# Substitutions in a nanobody against a Persephonella HEPN domain-containing protein

## Sequences and site

Target, a HEPN domain-containing protein from Persephonella: MREDLITLAERELNEVATLLNESFCDDGLVFHHLRNGVLYLLKALAEEYNLDYEGIESISDLVALIERKTTVKFPEYMQSIIDLEDIMVPDDCTTSICYDPEMYGDILDAVENLKEFVEKEIESL

Starting nanobody: EVQLVESGGGVVQPGGSLRLSCAASGSVSNVRSMAWYRQAPGKQRELVALITSGGYTLSADSVKGRFTISRVNAKDTVYLQMNSLRPEDTALYYCYMKKREGHHNLDYWGQGTLVTVSS

This is the structural model for those sequences.
């Protein structure tokens, strides 16, 4: 189960890499895949700590659950990842985004650091 | 309850500039993001610019390089600096705020301020 979640996270992050290599605009597809990848990483960590995350579908809520129920303390870059959720728009609005490497660079680096952090935390259990 | 009040709209010539302001009043705890949206007649409301509580900003492709969102945290006020205005920027501009209460997102909208760009 944990291994399946890491595999799902890697698939989502590979989609991000593919989309950004094509350098085009869309209606938030890169953000969608980034968010899903982060959720899978956090759920994988929650699974290793035997936490009940049923019904939790936000990055900030999963981070809070893990930090409240375990000794895990996420590094400072986690705030950049949490902020990713705050750019999701209401369903009745449109969005047209061109992906700018300068804007996304820190977030992409933070997500890679999170992946390594989660993998190391899981290995230490 | 939160109230959002926009100001700074008006009529301007192409190439001109305007600065929109949005002041929030009421309960402003747990604000996750603030944004500007716009809606032209007969069109769907669209994101113009957004700023998160962490300070990240995002602009729509159509306004990138011309519009800048900023926030003064101490005043719970967000601004939209609009430069190099074009007729297609004509729209009703809405201030938006996302708050988090427990596990729920709450969306707040202002009443809008009209921007008209015409010769």
């Amino acid at each position: 189960m944990r291994e399946d979640l890491i595999t799902l996270a890697e698939r989502e992050l590979n989609e991000v890499a593919t989309l950004l290599n094509e350098s085009f605009c869309d209606d938030g597809l890169v953000f969608h895949h980034l968010r899903n990848g982060v959720l899978y990483l956090l759920k994988a960590l929650a699974e290793e700590y035997n936490l009940d995350y049923e019904g939790i579908e936000s990055i900030s809520d999963l981070v809070a659950l893990i930090e409240r129920k375990t000794t895990v303390k996420f590094p400072e870059y986690m705030q950049s990842i949490i902020d990713l959720e705050d750019i999701m728009v209401p369903d009745d609005c449109t969005t047209s985004i061109c992906y700018d490497p300068e804007m996304y660079g820190d977030i992409l680096d933070a997500v890679e650091n999170l992946k390594e952090f989660v993998e190391k935390e899981i290995e230490s259990l | 309850e939160v109230q959002l009040v926009e100001s700074g709209g008006g009529v301007v010539q192409p190439g001109g500039s305007l600065r929109l302001s949005c002041a929030a009043s009421g309960s402003v705890s747990n604000v996750r993001s603030m944004a500007w949206y716009r809606q032209a007649p007969g069109k769907q409301r669209e994101l113009v610019a957004l700023i998160t509580s962490g300070g990240y900003t995002l602009s729509a492709d159509s306004v990138k390089g011309r519009f800048t969102i900023s926030r003064v945290n101490a005043k719970d006020t967000v601004y939209l600096q609009m430069n190099s205005l074009r007729p297609e920027d004509t729209a009703l501009y809405y201030c938006y705020m996302k708050k988090r209460e427990g596990h729920h997102n709450l969306d707040y909208w202002g009443q809008g301020t009209l921007v008209t760009v015409s010769s």

Residues are numbered sequentially along each chain, not by an antibody scheme. All structures and outcomes were computed, and none was measured in an assay.

The site combined acidic helical residues (D61, D83, D86), hydrophobic side chains (I87, M103) and a loop containing P90, C93 and T94. In the starting design, binder R32 and R100 formed salt bridges with target D86 and D61, respectively. CDR2 lay against the helices, while binder Y37, Y96 and W109 met the loop.

## Y to V at positions 56 and 96

With Y to V at both positions 56 and 96, predicted binding went down from that of the starting design. Binder Y56 in CDR2 had hydrogen-bonded to target S80, and binder Y96 in CDR3 had rested against target P90. The mutant could not be placed reliably, so its contacts were unknown, and neither substitution could be blamed alone. The starting design was retained.

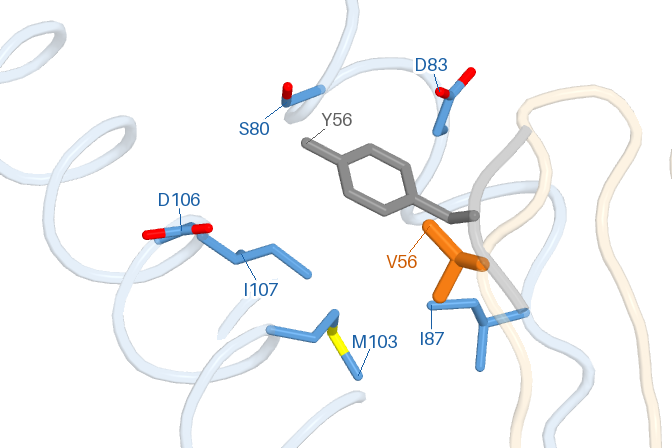
Y to V at position 56, with the old side chain in gray, the new one in orange and target residues, including S80, D83 and I87, in blue. Throughout, dashed lines are the polar contacts of just the one model drawn; only those that persist from model to model count as bonds in the text.

## Y to A at position 56

Predicted binding improved after Y to A at position 56, and this mutant became the best design so far. Alanine gave up the hydrogen bond and packing with target S80 and made no stable contact of its own, so the contacts did not explain the gain. The tyrosine was evidently dispensable, which cast suspicion on position 96 in the previous mutant.

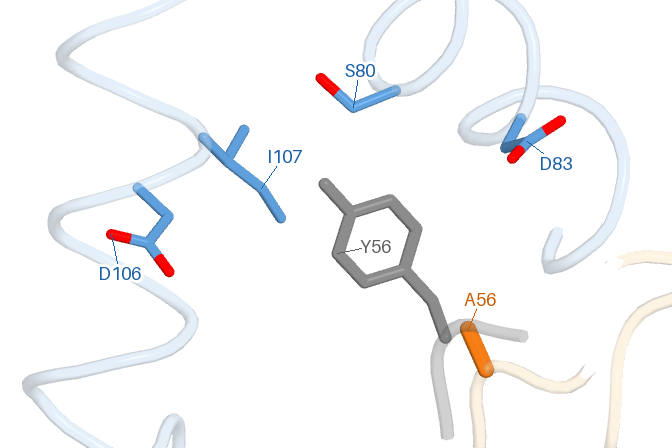
Y to A at position 56, with target S80, D83, D106 and I107.

## Y to D at position 96

The mutant with Y to D at position 96 registered lower predicted affinity and was set aside. Tyrosine had covered target P90, whereas aspartate left the binding arrangement uncertain. Aromatic rings stack well against proline, and a short, charged side chain was probably a poor replacement on that nonpolar surface.

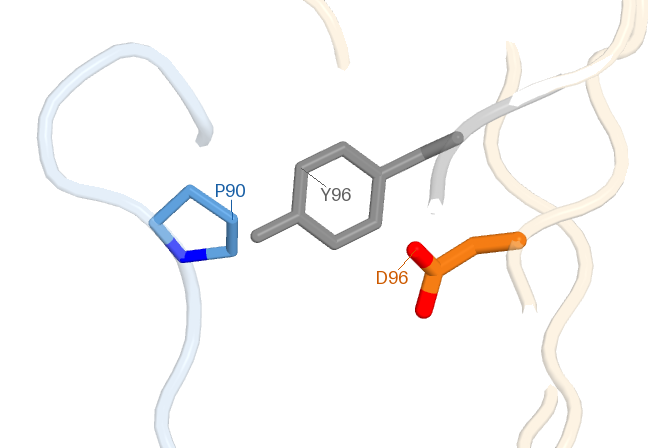
Y to D at position 96, with target P90.

## G to R at position 54, G to P at position 55 and A to R at position 56

Owing to G to R at position 54, G to P at position 55 and A to R at position 56, the modelled interaction was greatly reinforced. None of these CDR2 positions had held a stable contact in the preceding design. Now binder R54 lay against target Q79 and formed a salt bridge with D83. Binder R56 paired with target D83 and D106, packed against I107 and hydrogen-bonded to the M103 backbone.

The arginines plausibly suited this acidic patch, while binder P55, which made no lasting contact, may have stiffened the loop. Their contributions were not separated here, and all three were carried forward.

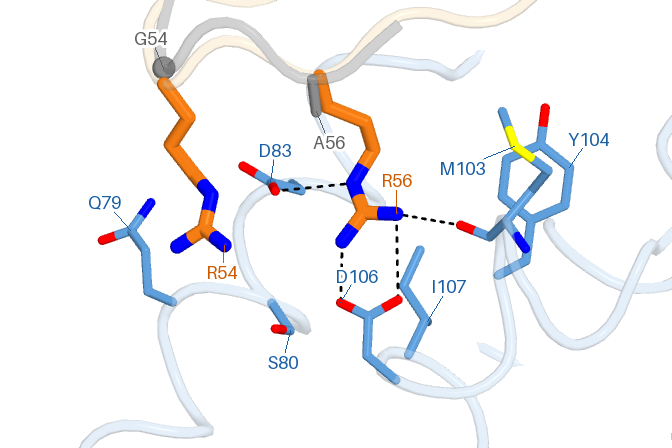
A to R at position 56 and G to R at position 54, with target Q79, D83, M103, D106 and I107.

## R to P at position 54 and D to S at position 107

Against the best design so far, the predicted outcome of R to P at position 54 with D to S at position 107 was a loss. Proline lacked the arginine's contacts with target Q79 and D83, and serine gave up a marginal contact with target P90. Binder R32 gained a salt bridge to target D83, apparently without compensating. Removal of the arginine seemed the likelier cause, although it was not isolated. Neither substitution was kept.

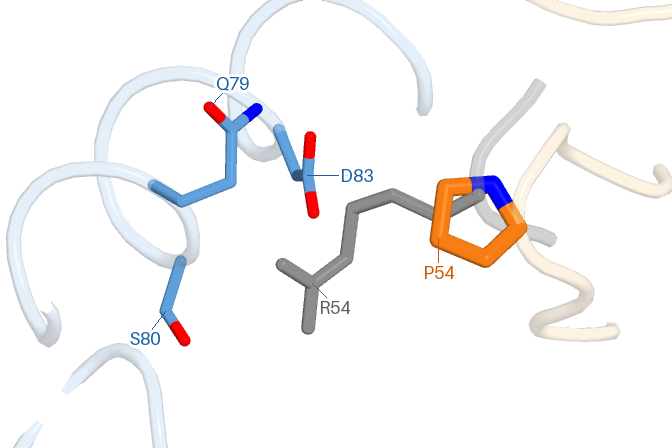
R to P at position 54, with target Q79, S80 and D83.

## L to H at position 58

With L to H at position 58, predicted binding fell sharply. In the best design so far, this CDR2 leucine nestled among target I87, I97 and Y104, whereas histidine reached only M103. Binder R56 also lost its salt bridge to target D83 and its hydrogen bond to the M103 backbone. The polar ring probably fitted poorly and disturbed the nearby arginine, and leucine was retained.

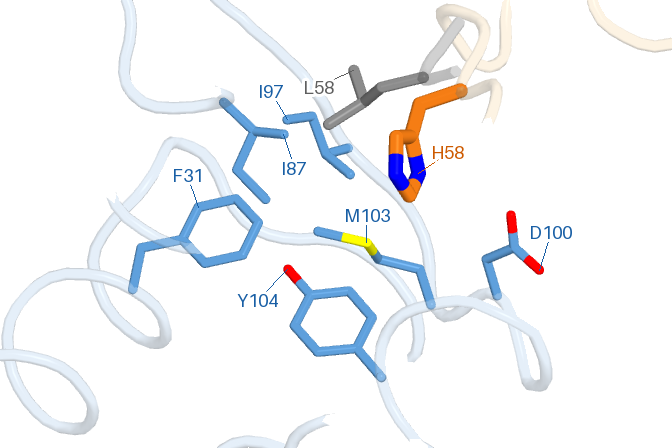
L to H at position 58, with target I87, I97, M103 and Y104.

## R to L at position 56

Modelled binding deteriorated after R to L at position 56. Leucine packed against target M103 but could not reproduce the salt bridges to D83 and D106 or the backbone hydrogen bond. This single substitution supported a direct contribution from binder R56, probably through its reach and charge, and the arginine stayed.

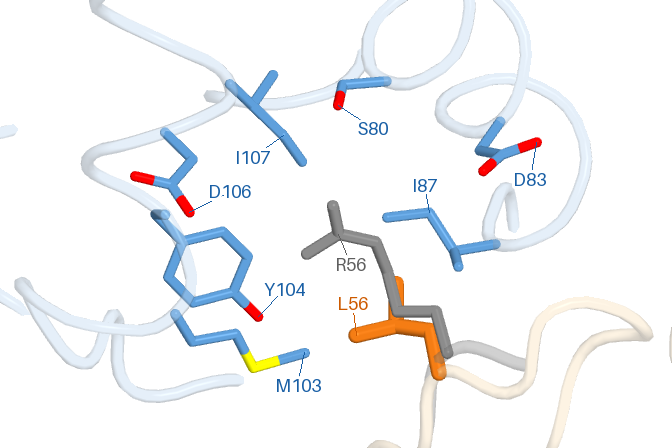
R to L at position 56, with target D83, M103, D106 and I107.

## S to N at position 33 and Y to W at position 96

The mutant combining S to N at position 33 and Y to W at position 96 registered much lower predicted affinity and was discarded. Binder S33 in CDR1 had hydrogen-bonded to the backbone of target D86, and binder Y96 had contacted target P90. Both replacements were larger, so crowding was possible, but no dependable complex emerged to show it or to assign blame.

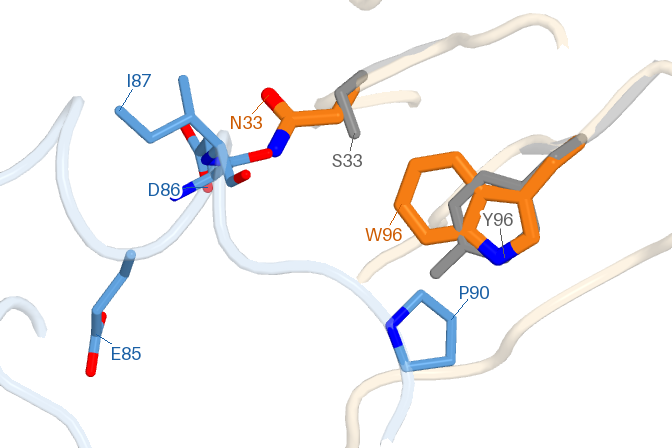
S to N at position 33 and Y to W at position 96, overlaid on the earlier design's pose, with target E85, D86, I87 and P90.

## R to K at position 32, T to D at position 57 and L to V at position 58

Owing to R to K at position 32, T to D at position 57 and L to V at position 58, the computed interaction was severely undermined. Lysine still touched target D86 but lacked the salt bridge. Aspartate only grazed target M103 and brought negative charge toward an acidic surface. The shorter valine kept target Y104 but lost I87 and I97. Any of these could have contributed, and none was kept.

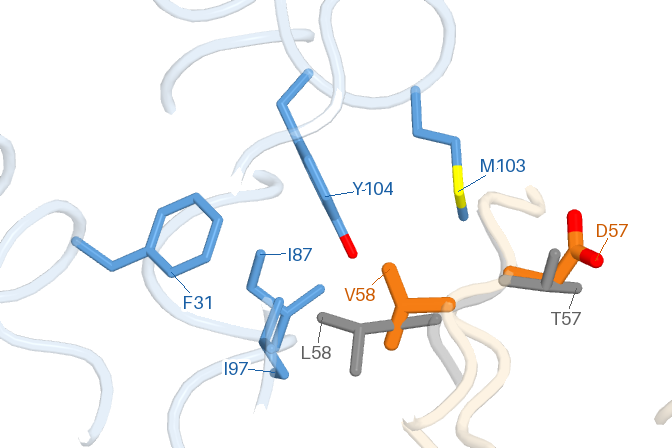
L to V at position 58 and T to D at position 57, with target I87, I97, M103 and Y104.

## R to K at position 32, R to E at position 56 and L to I at position 58

The predicted outcome of R to K at position 32, R to E at position 56 and L to I at position 58 was a large loss against the best design so far. Lysine again lacked the salt bridge to target D86, while isoleucine preserved packing with target I87 and I97. Glutamate held none of the contacts of binder R56. Repulsion from target D83 and D106 was a likely but unisolated cause, and the mutant was dropped.

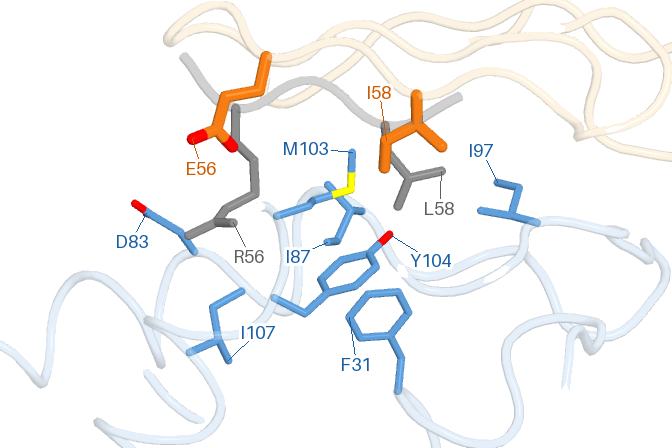
R to E at position 56 and L to I at position 58, with target D83, I87, I97 and M103.

## S to A at position 33 and L to R at position 58

With S to A at position 33 and L to R at position 58, predicted binding went up, and both were carried forward. Alanine lost the hydrogen bond to the target D86 backbone. Binder R58 formed salt bridges with target D27 and D92, lay against F31 and Y104, and hydrogen-bonded to the I87 backbone. Elsewhere, binder Y37 exchanged packing on the target loop for a hydrogen bond to the P90 backbone.

Arginine appeared to combine leucine-like nonpolar contact with a charged tip that reached further acidic residues, although the gain belonged to the pair.

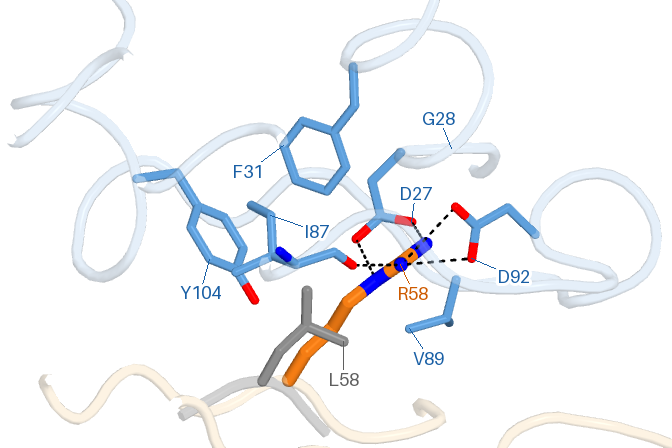
L to R at position 58, with target D27, F31, I87, D92 and Y104.

## A to I at position 33 and R to L at position 58

Computed binding deteriorated markedly after A to I at position 33 and R to L at position 58. Leucine packed against target I87 and Y104 without the salt bridges to D27 and D92. Isoleucine made fuller contact with target D86, while binder T52 lost its own. The result fitted an important role for binder R58, but bulk at position 33 may also have hurt. Neither substitution was adopted.

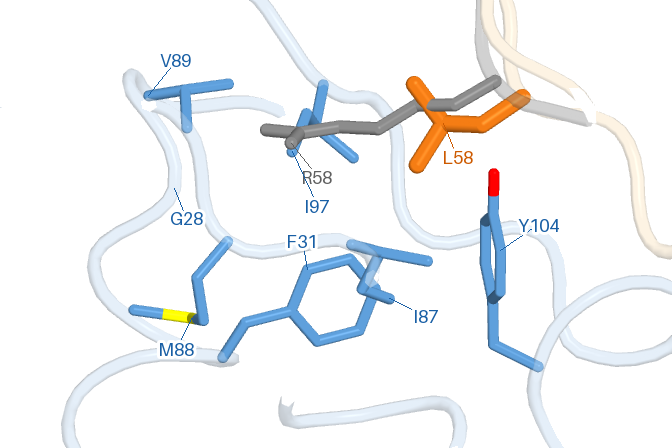
R to L at position 58, with target F31, I87, I97 and Y104.

## K to M at position 98

The mutant with K to M at position 98 registered a steep drop in predicted affinity and yielded no trustworthy pose. This CDR3 lysine had hydrogen-bonded to the backbone of target E85, D86 and M88. Methionine is similar in length but lacks the ammonium group, suggesting that this group anchored the binder among the backbone carbonyls. Lysine was retained.

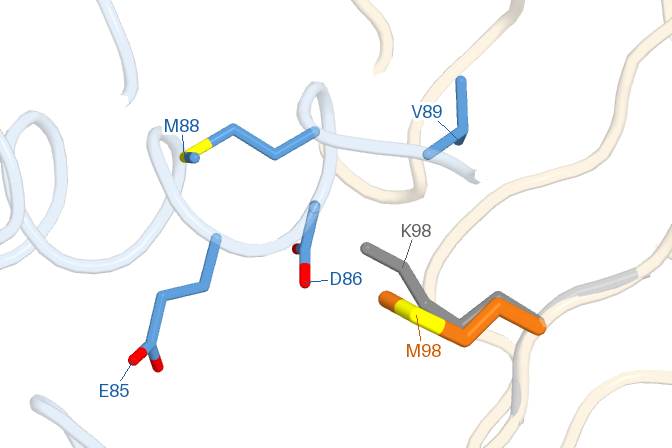
K to M at position 98, overlaid on the earlier design's pose, with target E85, D86, M88 and V89.

## D to E at position 107

The modelled strength of the interaction was essentially undisturbed by D to E at position 107. Both side chains only brushed target P90, and a few contacts shifted elsewhere. This peripheral position seemed to tolerate a longer acid, but the substitution was not carried forward.

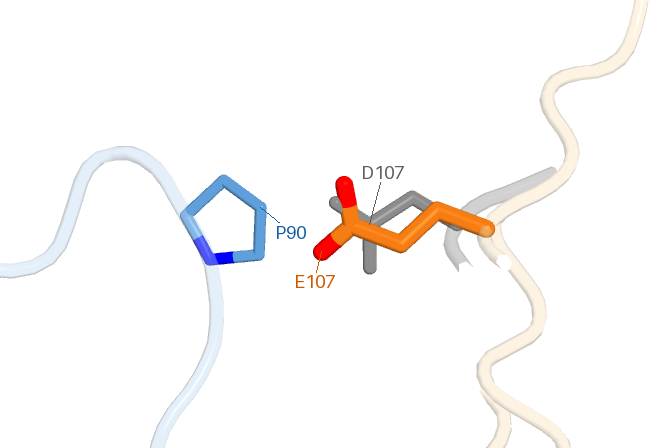
D to E at position 107, with target P90.

## R to N at position 32 and R to Y at position 54

Relative to the best design so far, R to N at position 32 with R to Y at position 54 produced a large predicted loss. The arginines had formed salt bridges with target D86 and D83, respectively, and the mutant had no well-defined placement. Loss of positive charge facing these acids was a reasonable explanation, though the individual effects were unresolved.

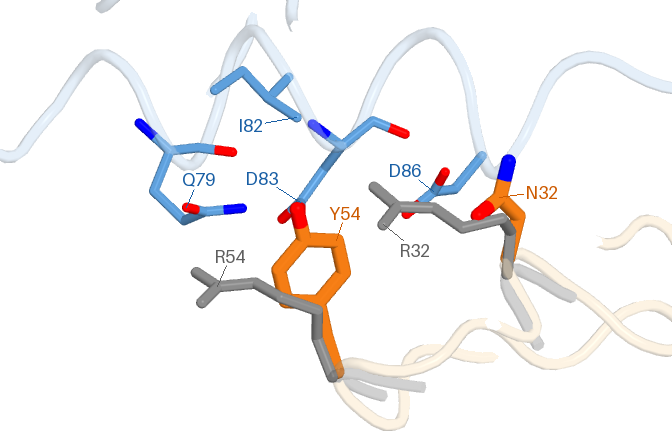
R to Y at position 54 and R to N at position 32, overlaid on the earlier design's pose, with target Q79, I82, D83 and D86.

## Final design

The best design overall: EVQLVESGGGVVQPGGSLRLSCAASGSVSNVRAMAWYRQAPGKQRELVALITSRPRTRSADSVKGRFTISRVNAKDTVYLQMNSLRPEDTALYYCYMKKREGHHNLDYWGQGTLVTVSS

It differed from the start by A33, R54, P55, R56 and R58. Its predicted binding was far better, and its interface was modelled with confidence.

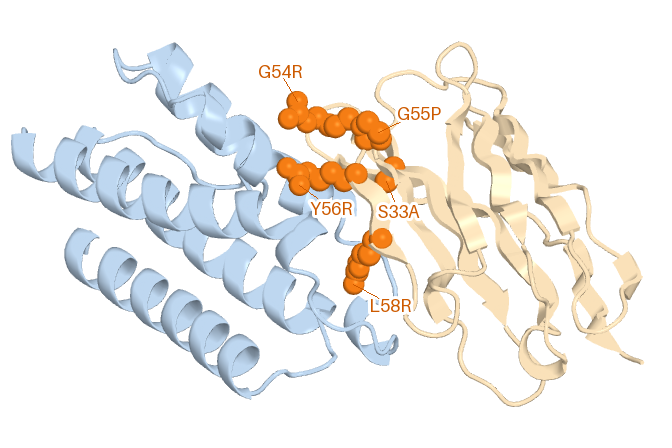
The final complex, with the target in pale blue, the binder in pale orange and side chains that differ from the start as orange spheres.

## What the target wants from a binder

The predictions favored long, positively charged side chains facing the target's acids: binder R32 at target D86, R54 at D83, R56 at D83 and D106, and R58 at D27 and D92. The evidence for R56 included a single substitution, whereas that for the other arginines came from combined changes. Single substitutions also supported binder K98, donating hydrogen bonds to the target backbone, and the aromatic Y96 against target P90.

The predictions disfavored neutralizing or reversing these charges, placing histidine at binder position 58 and placing aspartate at position 96. Less directly, they favored a small residue at position 33. Hydrophobic packing alone appeared insufficient at positions 56 and 58, where the preferred side chain both packed against the target and reached its acidic groups.